# An antibody Fv against a fervidolysin-like prodomain

The surface covered by this antibody centred on a group of β-strands, where hydrophobic side chains lay among polar and acidic ones. Around them ran several loops, a helix bearing arginines and the C-terminal tail. The target was a fervidolysin-like N-terminal prodomain domain-containing protein from unclassified Zetaproteobacteria, and the sequence used may be just one domain of it.

Target sequence: MLSAGTSGKQFEANQLLVQFSADIPATKARAAIIAQGGRVVREIKAMQVYHVLLPVGNSLMDELERYRRIRGVIFAEASYRRPVRNSNVRE

Starting Fv: VH: EVQLVESGAEVKKPGSSVKVSCKASGGSFSYFLYSWVRQAPGQGLEWMGGINLLFGSINYAQKFQGRVTITADRSTSTVYMELSGLRSEDTAVYYCARPKSLLDPTGMELWGRGTLVTVSS VL: QSVLTQPPSASGTPGQRVTISCSGSSSYIEYNYVYWYQQLPGTAPKLLIYRDNKRPSGVPDRFSGSKSGTSASLAISGLRSEDEADYYCATYSGYRRVTVFGGGTKLTVL

In silico complex, binder last:
């Protein structure tokens, strides 16, 4: 079991989805994630998206802010066990 | 071939709201960042906000925060932009736009034709 | 006022090379990708350059982008009358998750 985050909805604890620009090779993207203390647990190559496991005890919001500042990161968002429902998107 | 089909021109009174639609024809609706960009007559482009359907996130330009609402309907492959508290300076063409491929998720390569919204009394 | 500064106008004669600048702070230009859009009169904008210096399919190589420090440039070589248009730079910030456009440059072909 991963350590719990601080969210109000079901989170996969300490996990992010991070998308890099296509200009950033996978080796550089992985190195940047490792430099933040994260661990890549999955890569979706078609979209340059990485599932990142976060260290125990770190604030999810602080981690998101740090990842969003990495050069070449296009998006960084929390990975939820259950997707957070966005009231602006009707299914 | 993917197209963005916007709703028709509108004439609105000051103080009212407008909701412009943008229907994506073709597949892959839920993979893209859809942006709304406006242009007042004789003026430049202004990015208003966008909805990233891949991540389910929404961001607005500070100038429009509190007046703009961007929504989407996955069942109809349609994105909406609603602007409230309309003023004469909101008279503009309103464009929707998105990337063309997953490899460049932020470039606005595909554009609607634009929706003219005229605010006059 | 946009945080990205472009000259309001530029001009050239057919066959010449013209450059259009776009400047801003490091947090807008140096650390983010720059995009260029062309807008012909009465039409929607067209993506001309993405991620600083790349061309989408169908954009001829006489259009080129470059970036150095806090300044980006669009260069148009072999200028043609159909290049008479408005040109906008833009940046996307992954941190702010927003796009910002420059004020635009009206290019006149003399």
């Amino acid at each position: 079991m991963l350590s719990a985050g601080t969210s109000g909805k079901q989170f996969e604890a300490n996990q992010l989805l991070v998308q890099f620009s296509a200009d950033i090779p996978a080796t550089k993207a992985r190195a940047a994630i490792i430099a933040q203390g994260g661990r890549v647990v999955r890569e979706i190559k078609a979209m340059q998206v990485y599932h990142v496991l976060l260290p125990v005890g770190n604030s999810l919001m602080d981690e998101l802010e740090r990842y969003r500042r990495i050069r070449g990161v296009i998006f960084a968002e929390a990975s939820y066990r259950r997707p957070v429902r966005n009231s602006n998107v009707r299914e | 071939e993917v197209q963005l089909v916007e709703s028709g021109a509108e004439v609105k009174k000051p103080g009212s709201s407008v909701k412009v639609s943008c229907k994506a024809s073709g597949g892959s609706f839920s993979y893209f960042l859809y942006s709304w960009v406006r242009q007042a007559p004789g003026q430049g482009l202004e990015w208003m906000g966008g909805i990233n359907l891949l991540f389910g996130s929404i961001n607005y330009a500070q100038k429009f925060q509190g007046r703009v609402t961007i929504t989407a309907d996955r069942s109809t492959s349609t994105v909406y932009m609603e602007l409230s508290g309309l003023r004469s300076e909101d008279t503009a063409v309103y464009y929707c736009a998105r990337p063309k491929s997953l490899l460049d998720p932020t470039g606005m390569e595909l554009w609607g034709r634009g929706t003219l919204v005229t605010v006059s009394s | 006022q946009s945080v990205l500064t472009q000259p309001p106008s530029a001009s050239g004669t057919p066959g010449q090379r013209v450059t259009i600048s776009c400047s801003g702070s490091s947090s807008y230009i140096e650390y983010n990708y720059v995009y260029w859009y062309q807008q012909l009169p009465g039409t929607a904008p067209k993506l001309l350059i993405y991620r600083d210096n790349k061309r989408p399919s169908g954009v001829p190589d006489r259009f080129s982008g470059s970036k150095s420090g806090t300044s980006a440039s669009l260069a148009i070589s072999g200028l043609r009358s159909e290049d008479e248009a408005d040109y906008y730079c833009a940046t996307y910030s992954g941190y702010r998750r927003v796009t910002v456009f420059g004020g635009g440059t009206k290019l006149t072909v003399l």

All structures and effects on binding described here were computed, and none was measured. Residues are numbered sequentially along each chain, with no antibody numbering scheme. Those labelled VH or VL belong to the binder, and all others to the target. Each variant was compared with its parent, the best design up to that point.

At the outset, CDR-H2 and CDR-H3 lay over the strands, and the VH framework paired its backbone with that of the tail at Asn88 and Arg90. The VL loops stretched from Asp23 to the helix at Arg68 and Arg69.

## The strands and their rim

The mutation S57E was made in VH, and the predicted outcome was a steep decline in binding. VH Ser57, in CDR-H2, had only grazed Glu77 and Asn86, and with glutamate there the complex could not be modelled reliably. A longer, negatively charged side chain beside Glu77 probably brought both crowding and repulsion. The variant was discarded.

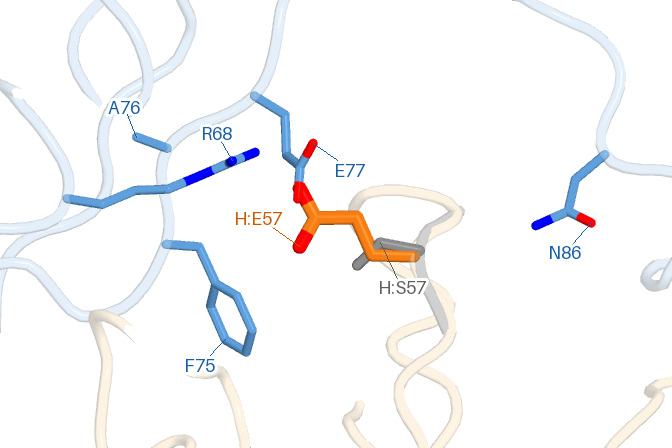
VH S57E, laid onto the parent's pose near Glu77 and Asn86, with the old side chain in gray, the new one in orange and target residues in blue. Only one of the repeated predictions is pictured each time, with dashes for its possible hydrogen bonds; the discussion ignores those that don't recur across predictions.

VL Y92W, compared with the parent, produced roughly equivalent predicted binding. VL Tyr92, in CDR-L3, had rested against Ile74 and Phe75 and hydrogen-bonded to the Ile74 backbone. Tryptophan kept the packing without the bond, which suggested that an aromatic face mattered more than the hydroxyl. Elsewhere, VH Asp73 gained a salt bridge to Arg90, while VL Tyr33 stopped packing against Asp23. The parent was retained.

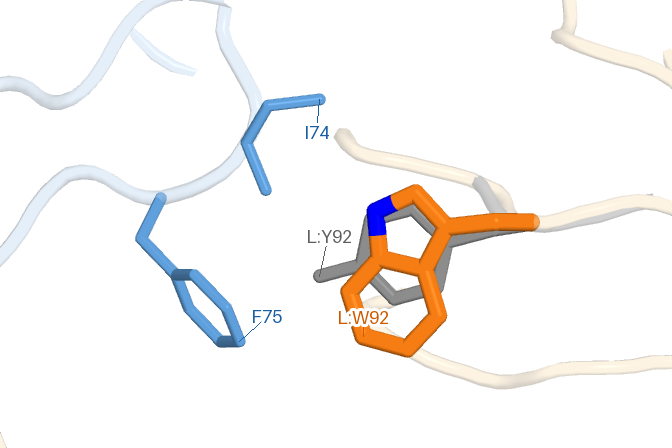
VL Y92W beside Ile74 and Phe75.

Through VH L103K and VL Y31D together, the binder's predicted affinity rose. VH Leu103, in CDR-H3, had brushed Ala22, Ala46 and Gln48, whereas lysine brushed only Ala22. VL Tyr31, in CDR-L1, had just reached Arg71, and aspartate made no lasting contact. Charged side chains may have suited these peripheral sites better than hydrophobic ones, but the contacts did not explain the gain, and neither mutation could be credited alone. Both passed into the new parent.

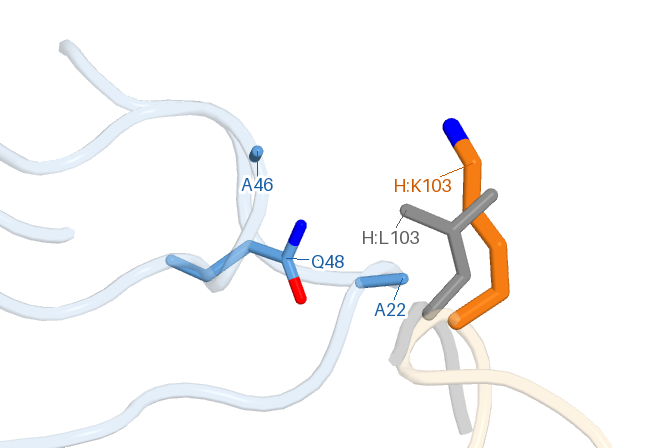
VH L103K with Ala22, Ala46 and Gln48.

## CDR-L3 and the helix

The binder was altered by VL Y95D, and its modelled grip was greatly loosened. VL Tyr95 had lain against Glu65, Arg68 and Arg69, with hydrogen bonds to Glu65 and Arg69. The aspartate variant yielded no dependable structure. An acid might seem a good partner for the arginines, but this one probably lacked the ring's reach and packing surface, and it put negative charge near Glu65. Tyrosine stayed.

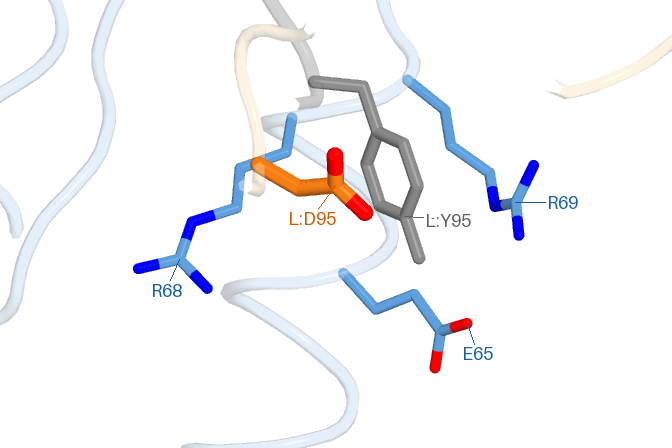
VL Y95D facing Glu65, Arg68 and Arg69.

With the change VL R97F, the computed outcome was a severe decline. VL Arg97 had packed against Arg68 and Phe75 and formed a salt bridge with Glu77, despite lying close to the like charge of Arg68. Phenylalanine removed that repulsion, yet the binding mode became uncertain. A rigid, neutral ring apparently could not replace a long, flexible cation, and the parent stood.

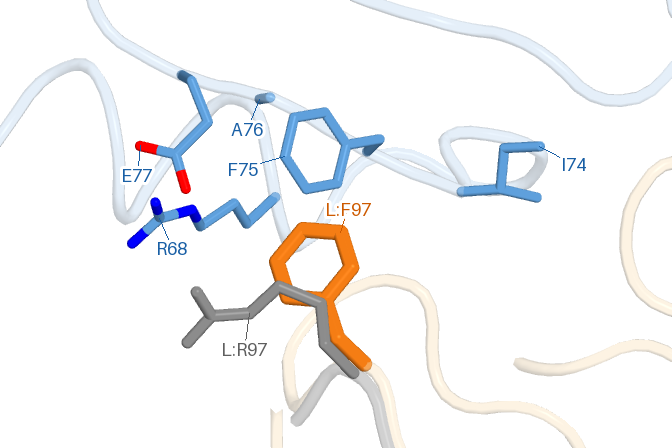
VL R97F among Arg68, Phe75 and Glu77.

VL R97D likewise produced far looser predicted binding than the parent and was dropped. Reversing the charge could in principle have attracted Arg68, but no credible complex emerged. Aspartate was probably too short to reproduce the arginine's packing, and it would have opposed Glu77.

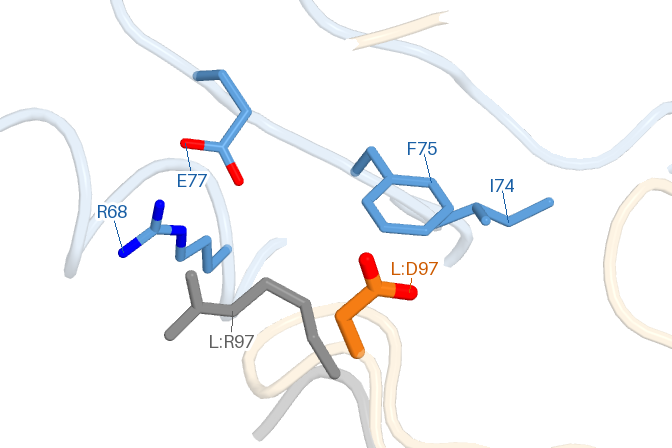
VL R97D, laid onto the parent's pose, with Arg68, Phe75 and Glu77.

## Around Ile74 and Phe75

When the binder was modified through VH L54P and VL Y92R, its predicted affinity fell sharply. VH Leu54 had packed on Met47, and VL Tyr92 had both packed on and hydrogen-bonded to Ile74. The variant's placement on the target was unreliable. Proline could have distorted CDR-H2, and arginine put a charge against a hydrophobic side chain, but the pair left the cause unresolved. Neither was kept.

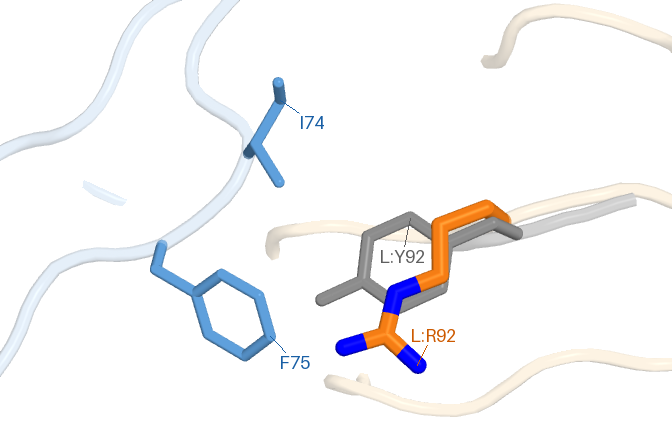
VL Y92R, one of the paired mutations, next to Ile74 and Phe75.

The binder was next altered by VL R97N, which greatly weakened its computed hold. Asparagine offered neutral hydrogen-bonding groups in place of the arginine's contacts with Arg68, Phe75 and Glu77, and no trustworthy structure resulted. Aromatic, acidic and neutral polar replacements had now all fared badly, pointing to a need for arginine's length, its charge or both. Arginine remained.

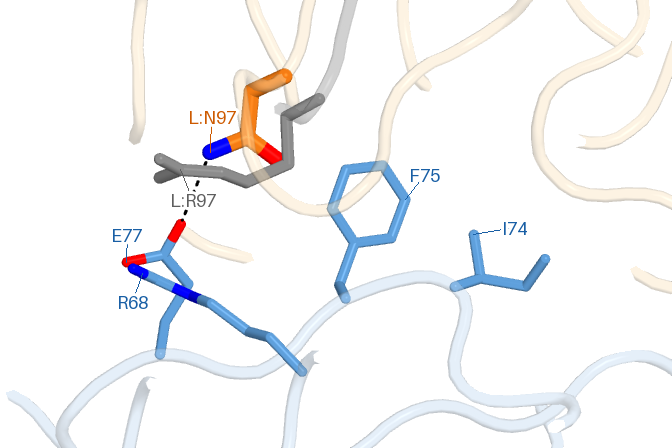
VL R97N near Arg68, Phe75 and Glu77.

The mutation F55V was introduced into VH, and the predicted result was a decline. VH Phe55, in CDR-H2, had spread across Leu17, Gln19, Phe75 and Glu77, whereas valine reached only Phe75. VH Leu54 came to pack on Phe75, but VH Leu33 and VH Asn52 lost their packing there. The smaller side chain seemed to leave this patch underfilled, and it was not adopted.

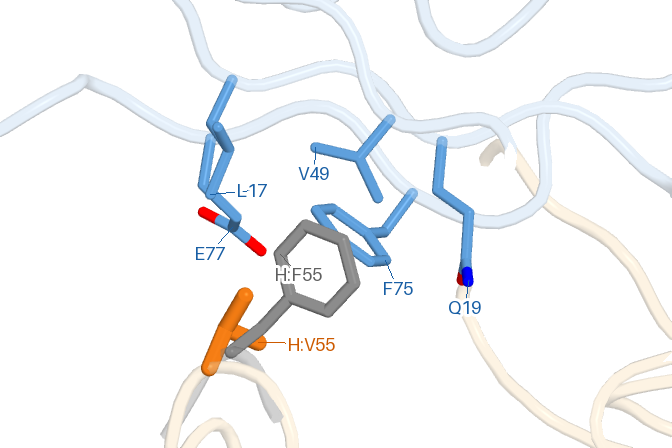
VH F55V over Leu17, Gln19, Phe75 and Glu77.

VL Y92E, set against the parent, gave much looser predicted binding. The tyrosine's packing and hydrogen bond at Ile74 gave way to a complex too uncertain to interpret. Glutamate had no ring to offer, and burying its carboxylate beside Ile74 and Phe75 would probably have been costly. The parent was unchanged.

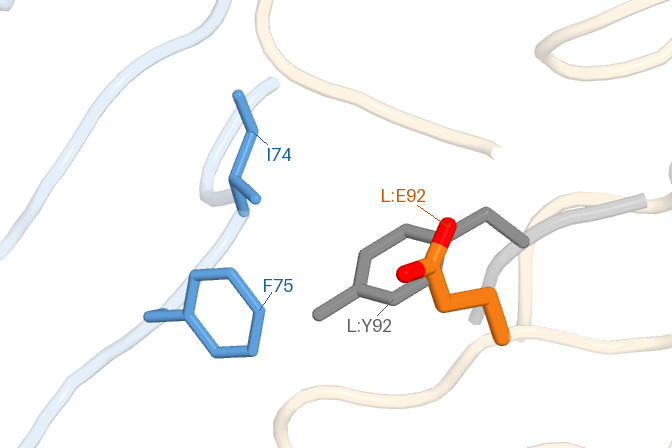
VL Y92E beside Ile74 and Phe75.

Through VH F55Y, the expected affinity fell steeply. The mutation added only a hydroxyl to the ring that covered Leu17, Gln19, Phe75 and Glu77, yet no convincing bound arrangement was found. The site may have had neither room nor a suitable partner for that group. Together with the valine result, this suggested a close fit to phenylalanine, which was retained.

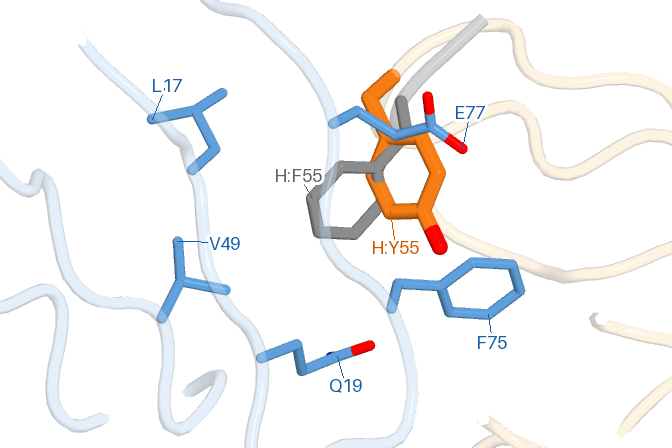
VH F55Y, laid onto the parent's pose, with Leu17, Gln19, Phe75 and Glu77.

The binder was altered by VL Y92R alone, and its predicted grip was greatly loosened. The tyrosine's contacts with Ile74 again gave way to an unreliable model, so the variant was set aside. This mutation was enough to account for the earlier paired result, leaving the effect of VH L54P unknown. Tryptophan had been tolerated here and neither charge had, so the position appeared to need an uncharged aromatic face.

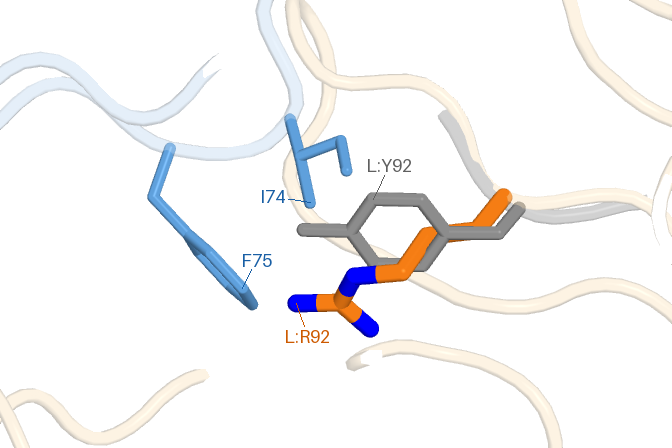
VL Y92R with Ile74 and Phe75.

## The flanks of the site

The change G94S was made in VL, and the predicted outcome was an improvement. VL Gly94, in CDR-L3, had made only glancing contact with Arg68, Val73 and Ile74. Serine hydrogen-bonded to the backbones of Arg68 and Val73 and packed on Ile74, apparently filling a small polar gap. The gain came despite the loss of VH Leu33's packing on Phe75 and of the VL Arg97 salt bridge to Glu77, so that bridge was probably not the arginine's whole value. This variant became the parent.

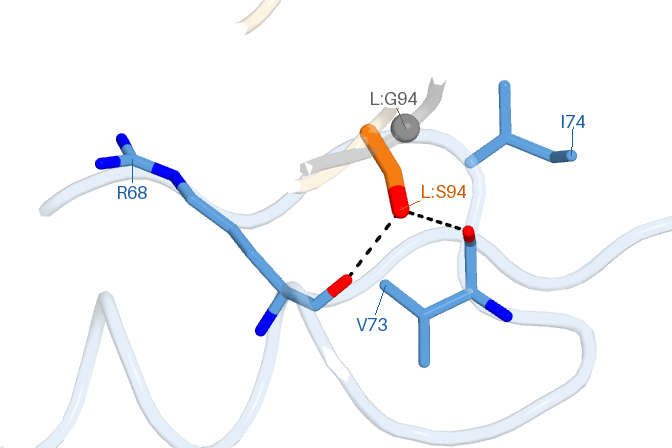
VL G94S with Arg68, Val73 and Ile74.

VH N52I with VL K54N produced looser predicted binding than that parent. At VH position 52, isoleucine packed on Phe75 as asparagine had, and VH Leu33 regained its contact there. In CDR-L2, however, asparagine gave up the salt bridge between VL Lys54 and Asp23. VL Arg51 also lost its packing and salt bridge with Asp23, and VL Tyr33 its hydrogen bond to Ser21. The unravelling of this polar cluster was a plausible cause, although the mutations were not tested separately. Both were discarded.

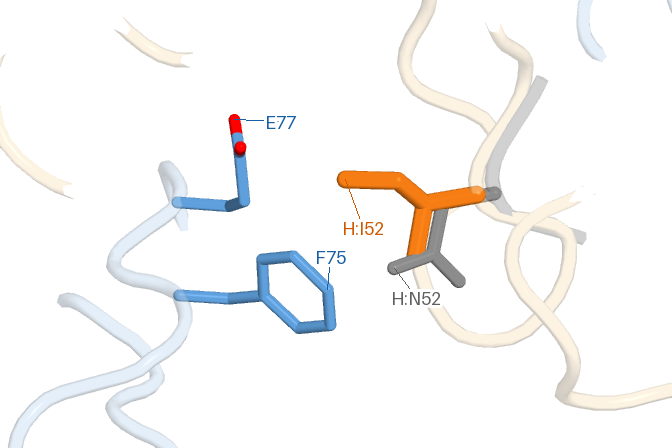
VH N52I, one of the paired mutations, near Phe75 and Glu77.

It was through VH L102V that the binder was next modified, and its computed affinity rose. VH Leu102, in CDR-H3, had packed on Met47. Valine preserved that contact, while its backbone gained a hydrogen bond to Gln19 and the backbone of VH Lys103 gained one to Gln48. The shorter, branched side chain may have let the loop settle closer to the strands. The mutation was carried forward.

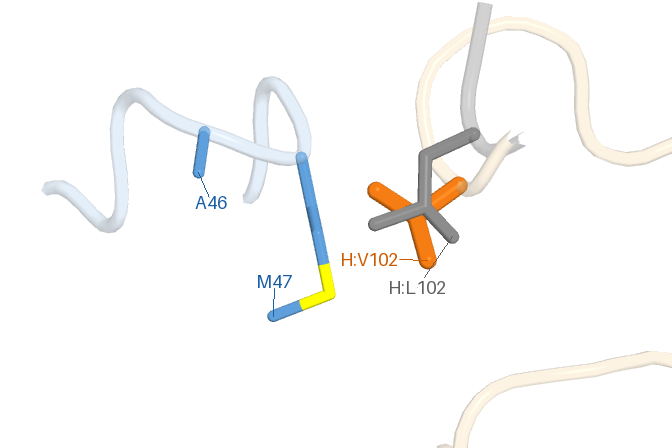
VH L102V beside Ala46 and Met47.

The binder was altered by VL S94L, and its modelled hold was greatly weakened. VL Ser94 had bonded to the backbones of Arg68 and Val73 and rested on Ile74, whereas leucine gave no well-defined complex. Lacking a hydroxyl, it was probably also too bulky for a space that accepted glycine and favored serine. Serine was kept.

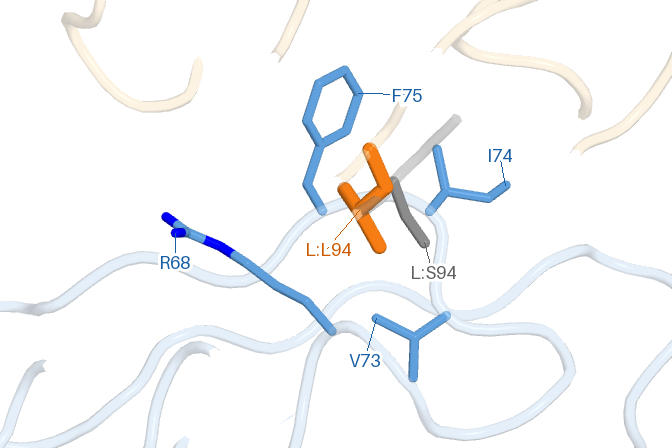
VL S94L among Arg68, Val73, Ile74 and Phe75.

## The interface as a whole

The best design combined VH L102V and L103K with VL Y31D and G94S. It was predicted to bind far better than the starting Fv, and its interface was modelled with confidence.

Final Fv: VH: EVQLVESGAEVKKPGSSVKVSCKASGGSFSYFLYSWVRQAPGQGLEWMGGINLLFGSINYAQKFQGRVTITADRSTSTVYMELSGLRSEDTAVYYCARPKSVKDPTGMELWGRGTLVTVSS VL: QSVLTQPPSASGTPGQRVTISCSGSSSYIEDNYVYWYQQLPGTAPKLLIYRDNKRPSGVPDRFSGSKSGTSASLAISGLRSEDEADYYCATYSSYRRVTVFGGGTKLTVL

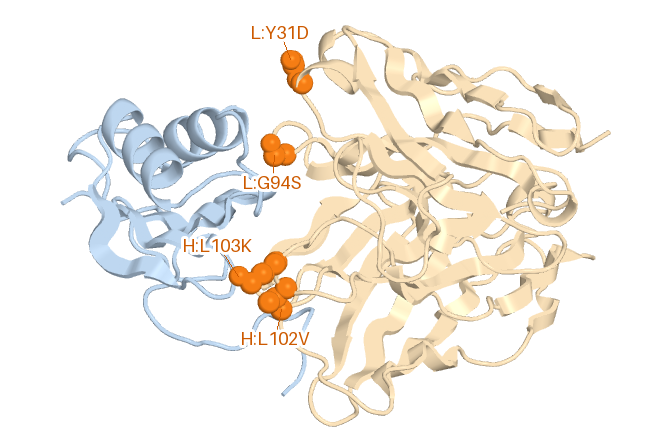
The final complex, with the target in pale blue, the binder in pale orange and the side chains that differ from the start as orange spheres.

The predictions favored aromatic packing at the centre of this surface: phenylalanine at VH 55 over Leu17, Gln19 and Phe75, and tyrosine or tryptophan at VL 92 against Ile74. At the helix they favored tyrosine at VL 95 and arginine at VL 97. Smaller residues suited the places where the chains came close: serine at VL 94 against the target backbone, serine at VH 57, which bonded to Glu77 in the final model, and valine at VH 102 on Met47. VL Arg51 and VL Lys54 appeared worth keeping opposite Asp23. Charged residues at VH 103 and VL 31 helped as a pair, and the framework's pairing with the tail persisted but was never tested.

The predictions weighed against an acid near Glu77 or at VL 95, either charge at VL 92, bulk at VL 94, and any of the tested replacements for VH Phe55 or VL Arg97. The gains came from the margins of the site, with its aromatic centre left intact.